The target is a FeoA family protein from Thermodesulfobacteriaceae.

Target sequence: MPKLSKVNLGKRVKVVSVEGPPSVKQRLKEMGITPGVELQIVRIAPLADPVDVEVRGYHLSIRKKEAELIEVEVIG

Starting nanobody, numbered sequentially along the chain: DVQLVESGGGLVQPGGSLRLSCAASGFTSSIKLMSWFRQAPGKEREFIGAIDLLLDMTYYADSEKGRFTISRDNSKNTLYLQMNSLRPEDTAVYYCAAGTGGHPKYPSSYDYWGQGTLVTVSS

A model of the two together, with the target as the first chain:
Amino acid sequence: MPKLSKVNLGKRVKVVSVEGPPSVKQRLKEMGITPGVELQIVRIAPLADPVDVEVRGYHLSIRKKEAELIEVEVIG
Amino acid sequence: DVQLVESGGGLVQPGGSLRLSCAASGFTSSIKLMSWFRQAPGKEREFIGAIDLLLDMTYYADSEKGRFTISRDNSKNTLYLQMNSLRPEDTAVYYCAAGTGGHPKYPSSYDYWGQGTLVTVSS
Repeated sequence: MPKLSKVNLGKRVKVVSVEGPPSVKQRLKEMGITPGVELQIVRIAPLADPVDVEVRGYHLSIRKKEAELIEVEVIG
Repeated sequence: DVQLVESGGGLVQPGGSLRLSCAASGFTSSIKLMSWFRQAPGKEREFIGAIDLLLDMTYYADSEKGRFTISRDNSKNTLYLQMNSLRPEDTAVYYCAAGTGGHPKYPSSYDYWGQGTLVTVSS
């Protein structure tokens, strides 16, 4: 399963797991990044940091460091 | 203790830009989230976007994608809202908010609110 940080622009993914310290996992969960959630990669900034995704009617800008903690399945 | 003071509002023509500031003071280490909301007369308070202070991750309502940018200065005591391509429907009181956690789009995630700054977009 690739990390979100490695997924190409335009792909749709489903979150499989979130790694990292408990505090980071909790904040990601509260921001809506949980197993089963679908994300669309809509922008990758220069230097691949940050990565912009769409999640159920809202838009997240995720730093590369955190994107490396999110394991995903490419679904489209 | 915790105080949020918005500034930078005013009258602007359609198509114009404004940068709002939110000066924050009295933050404790428990504050993890800062955001911008707005409220037009007769409407519900609307989420614009937020920044998570732990993750340095930004979160935007879809309707504002591409026109509004949230940032903060290196001291982390001032939040900015850069608004471009302003339209008459952007006329509202803009509020800065801060909270200890929770999902950024819900007002219930925020324990502290500023008094607001008025933005009027009109010819």

All structures and binding outcomes here are computed predictions, not measurements.

The first step, Y59V in CDR2, gives better predicted binding than the starting design. The tyrosine lies against target M31, Y58 and L60; valine keeps the latter two and gives up M31. Elsewhere, binder H103 reaches target M31, binder D56 settles against target R63, and the binder's G102 backbone hydrogen-bonds to target R27. A smaller side chain may let the surrounding loops sit closer. This variant becomes the parent, the best design so far, on which the next change is made.

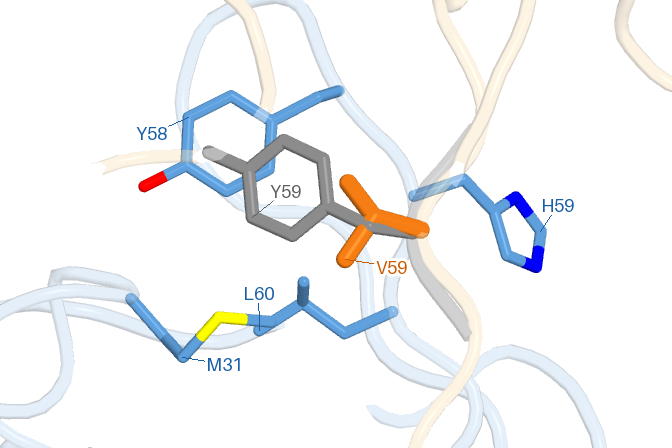
Y59V beside target M31, Y58, H59 and L60, with the old side chain in gray, the new one in orange and target residues in blue. These views use one predicted model apiece and draw its polar contacts as dashes; the text follows the consensus of the predictions, so the two can differ.

Swapped into the parent, the L55I change in CDR2 boosts predicted binding. Both isomers touch target V24, R27, L28 and E66, so the difference may lie in how the β-branched isoleucine seats the loop. Binder L33, D52 and M57 gain contacts with target M31, R27 and I33, respectively, while the contacts just acquired by binder G102 and H103 disappear. I55 is carried forward.

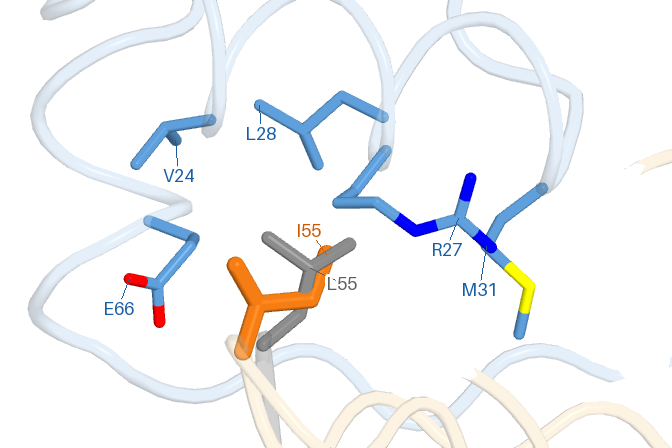
L55I among target V24, R27, L28, M31 and E66.

The P104Y change in CDR3 seems to help in the model. Proline touches only target M31, whereas tyrosine spans both M31 and Y58. The added aromatic contact plausibly outweighs two losses, the contact of binder M57 with target I33 and a hydrogen bond from binder K105 to target Y58. Y104 joins V59 and I55 in the parent.

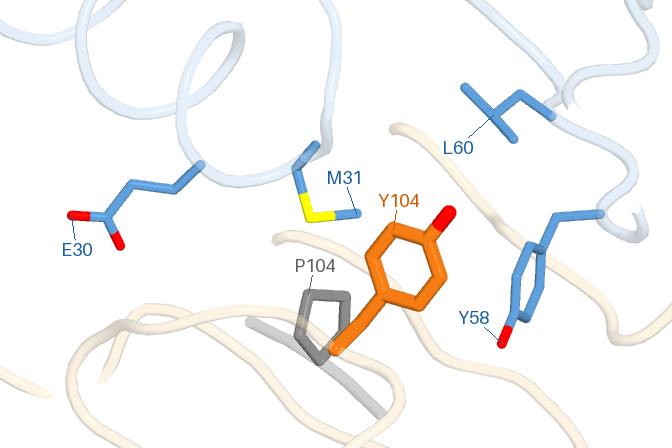
P104Y with target E30, M31, Y58 and L60.

Set against this parent, T58R in CDR2 is predicted to be about equivalent. Threonine and arginine make the same backbone-to-backbone hydrogen bond with S61 in a target strand. Such pairing uses only main-chain atoms, which probably explains why a long, charged side chain makes so little difference. The parent keeps T58.

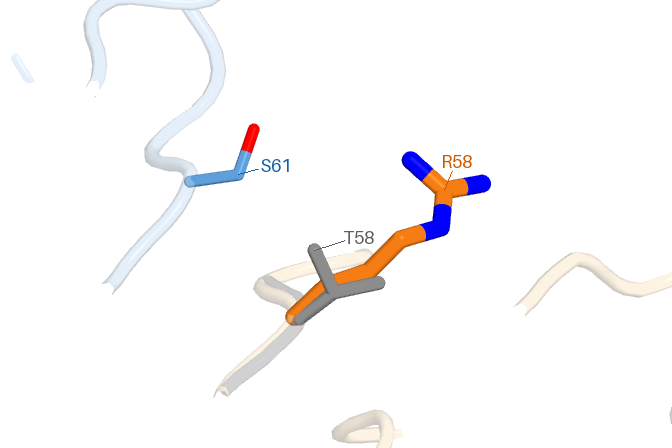
T58R next to target S61.

Introducing D56W into CDR2 impairs predicted binding. The aspartate forms a salt bridge with target R63, and tryptophan can lie against that arginine but cannot balance its charge. The binder's I55 backbone gains a hydrogen bond to the same arginine, and binder K65 meets target H59, yet these additions apparently do not repay the lost ion pair. D56 stays.

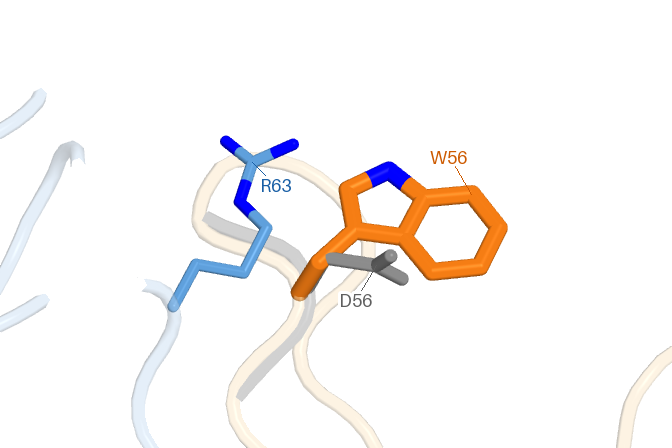
D56W next to target R63.

The L33Y change in CDR1 appears to hurt modelled binding badly. Leucine rests on target M31; tyrosine instead hydrogen-bonds to target E30, which also gains a salt bridge from binder K32. Binder M57 regains target I33, but binder F47, Y104 and K105 all lose contact with target Y58. The larger ring seems to shift the binder, buying polar contacts on the helix at the cost of packing on the strand. The change is dropped.

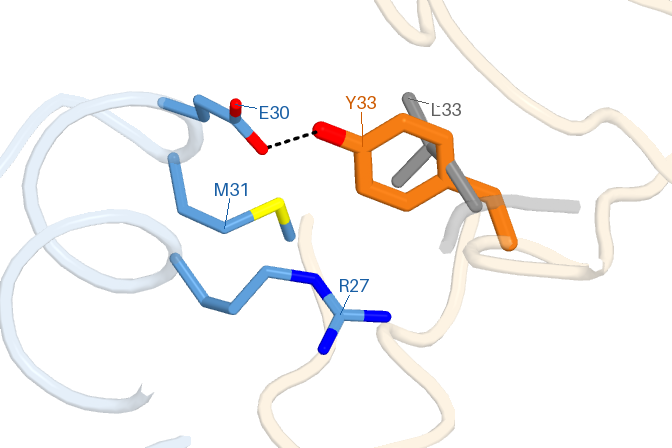
L33Y with target R27, E30 and M31.

Compared with the parent, G102N in CDR3 is computed to bind worse. Glycine makes a backbone hydrogen bond to target E30, a residue that asparagine only grazes. Contacts return between binder M57 and target I33 and between binder K105 and target Y58, the latter a hydrogen bond, without rescuing the variant. Glycine's conformational freedom may be what lets the loop present its backbone to the helix, and G102 is retained.

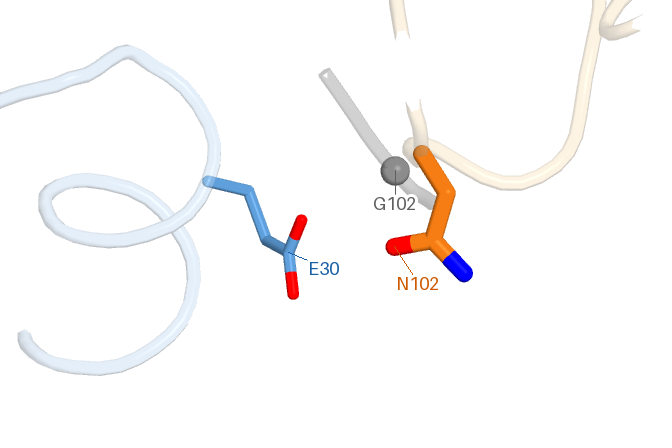
G102N beside target E30.

Placed in the parent's CDR3, K105D sharply weakens predicted binding. Lysine lies against target Y58, and aspartate keeps that contact and even adds a hydrogen bond to it. The only loss is the packing of binder Y60 against target H59, which hardly accounts for so large a decline. Reversing the charge or shortening the side chain may matter in ways the contacts do not show. The parent is unchanged.

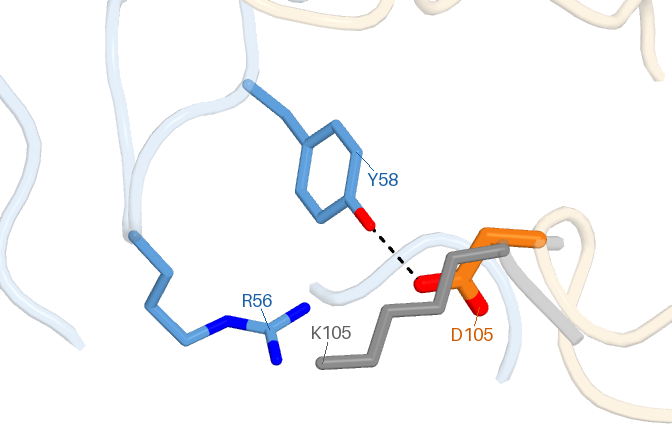
K105D with target R56 and Y58.

The L54T change in CDR2 seems to do little or nothing to predicted binding. Leucine covers S23, V24 and R27 on a target helix, while the shorter threonine reaches only R27. The contacts with target S23 and V24 therefore appear to contribute little. With no clear gain, L54 remains.

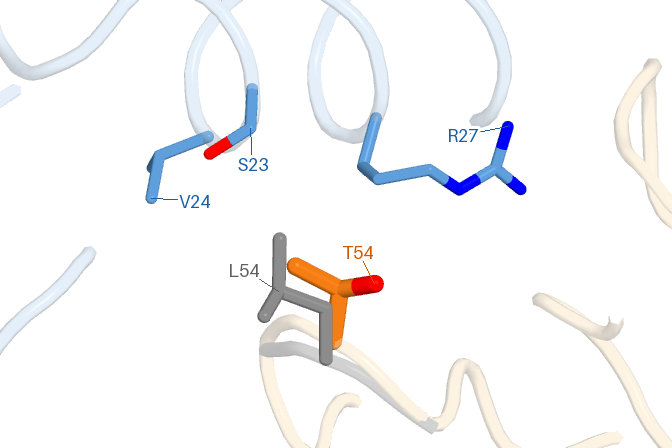
L54T against target S23, V24 and R27.

At the same position, L54F comes out worse than the parent in the prediction. Phenylalanine touches target S23, V24 and R27 just as leucine does, but binder Y60 no longer rests against target H59. Since a smaller residue is tolerated here, the likely difficulty is bulk, with the ring nudging the binder enough to loosen a contact elsewhere. Leucine is kept.

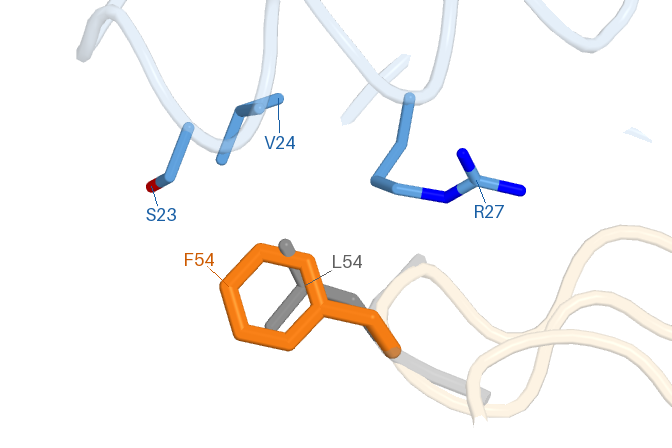
L54F against target S23, V24 and R27.

Made in the parent's CDR1, the L33V change reduces expected binding. Valine loses the leucine's contact with target M31 and only brushes target R27, although binder M57 picks up target I33. Valine and tyrosine both forfeit the methionine contact, which suggests that this position needs a particular reach as well as a nonpolar surface. L33 stays in place.

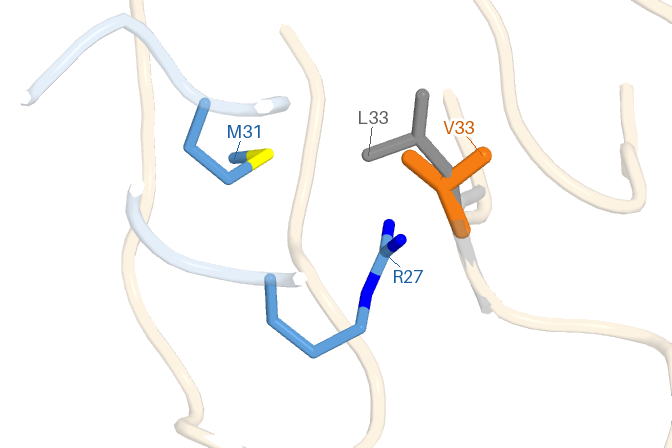
L33V with target R27 and M31.

The D52T change in CDR2 looks very damaging in the model. Aspartate lies against target R27 and M31 and forms a salt bridge with the arginine. With threonine, the binder cannot be placed reliably on the target, so there are no new contacts to compare. Loss of the negative charge facing that arginine is a reasonable explanation, and the parent keeps D52.

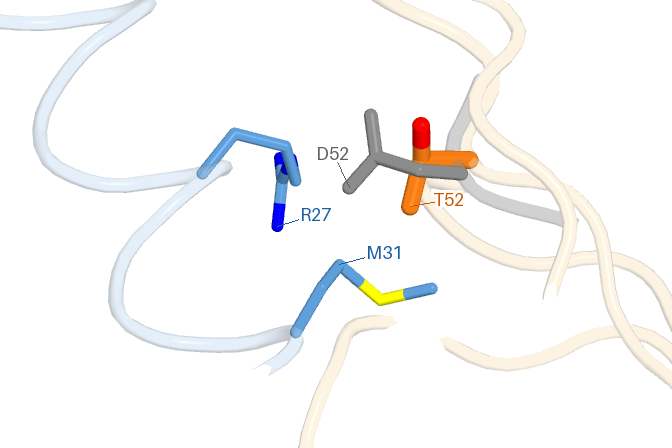
D52T with target R27 and M31.

Relative to the parent, M57V in CDR2 is predicted to be far worse. Methionine sits against the hydrophobic group of target M31, L60 and I62. Valine touches all three and target E66 as well, while binder D56 gains packing and a main-chain hydrogen bond with target R63. These contacts do not explain the decline; perhaps a short, branched side chain fills the space less well than a long, flexible one. The change is discarded.

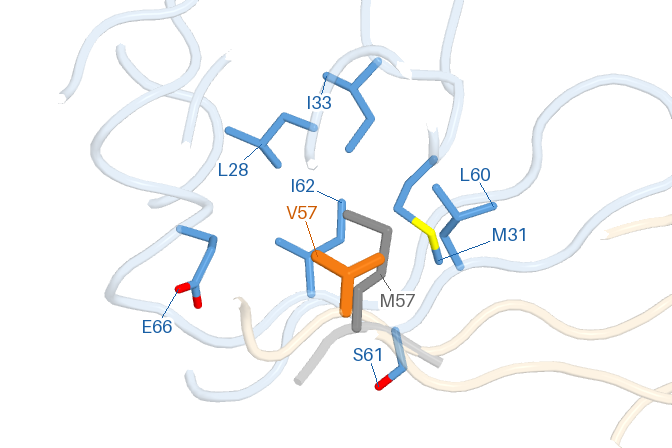
M57V among target L28, M31, I33, L60, I62 and E66.

Substituted at the same site, M57F also severely impairs predicted binding. No dependable bound arrangement emerges to set beside the methionine's contacts with target M31, L60 and I62. Taken with the valine result, this suggests that hydrophobicity alone is insufficient, and that the site suits an unbranched chain able to bend to its shape. M57 is retained.

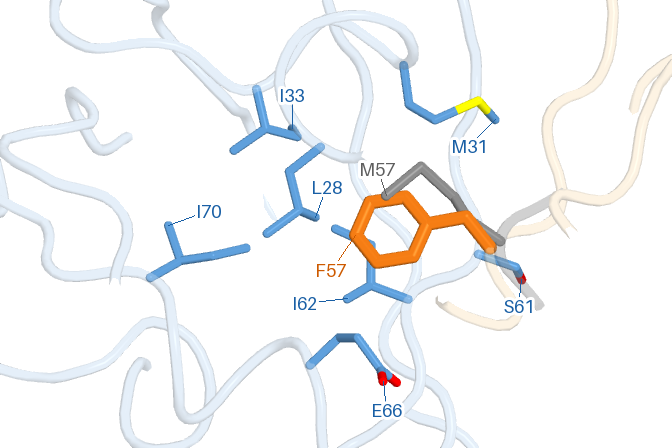
M57F among target L28, M31, I33, I62, E66 and I70.

The K105Y change in CDR3 seems to hurt computed binding. Tyrosine touches target Y58 as lysine does, and nothing else is gained or lost, so the contacts offer no explanation. A preference for positive charge would fit both changes tried here, since the neutral residue is worse and the acidic one much worse. The parent keeps K105.

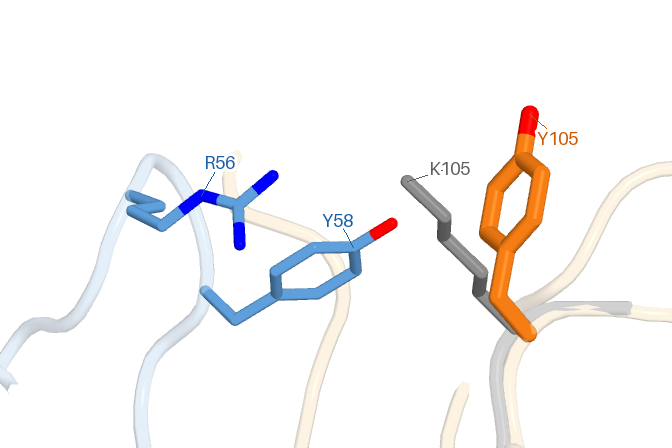
K105Y with target R56 and Y58.

Judged against the parent, V59Y, which restores the starting residue in CDR2, is far worse in predicted binding. Valine fits against target Y58 and L60, whereas the tyrosine variant yields no trustworthy placement. The starting design accommodates this tyrosine, but the binder has since acquired I55 and Y104. Binder Y104 now touches target M31 and Y58, both former partners of binder Y59, so the two rings may compete for space. V59 stays.

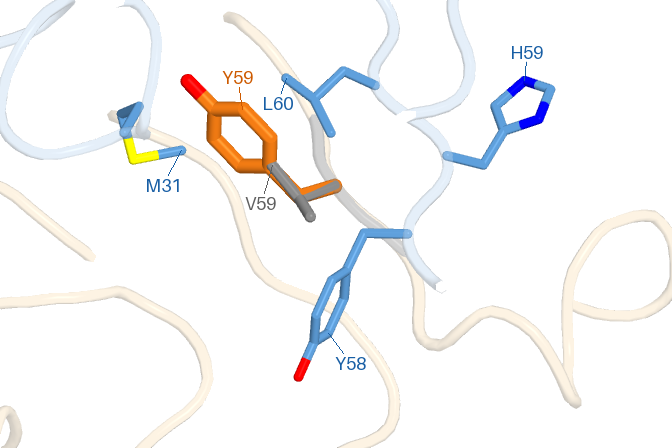
V59Y laid onto the parent's pose, with target M31, Y58, H59 and L60.

The best design carries Y59V, L55I and P104Y. It is predicted to bind far better than the starting nanobody, and its interface is modelled with confidence.

Final sequence: DVQLVESGGGLVQPGGSLRLSCAASGFTSSIKLMSWFRQAPGKEREFIGAIDLLIDMTVYADSEKGRFTISRDNSKNTLYLQMNSLRPEDTAVYYCAAGTGGHYKYPSSYDYWGQGTLVTVSS

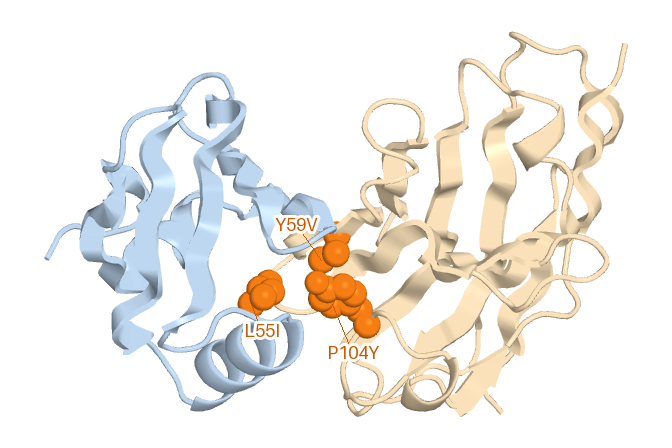
The whole final complex, with the target in pale blue, the binder in pale orange and the side chains that differ from the start as orange spheres.

Against this target, the predictions favor closely fitted packing around M31 and the strand residues Y58, L60 and I62. On the binder, that means leucine at 33, flexible methionine at 57, compact valine at 59 and tyrosine at 104, with isoleucine at 55 against target V24 and L28. They also favor aspartates at binder positions 52 and 56 to pair with target R27 and R63, glycine at 102 to offer its backbone to target E30, and lysine at 105. Main-chain hydrogen bonds join binder T58, Y60 and D62 to target S61, H59 and G57.

There is some latitude at binder position 58, which accepts arginine, and at 54, which accepts threonine. The changes to avoid are removing either arginine-facing aspartate, placing an aromatic ring at 33, 54, 57 or 59, shortening 33 or 57 to valine, and giving up the glycine at 102 or the lysine at 105. In these models, an extra hydrogen bond seldom makes up for a lost salt bridge or a side chain of unsuitable shape.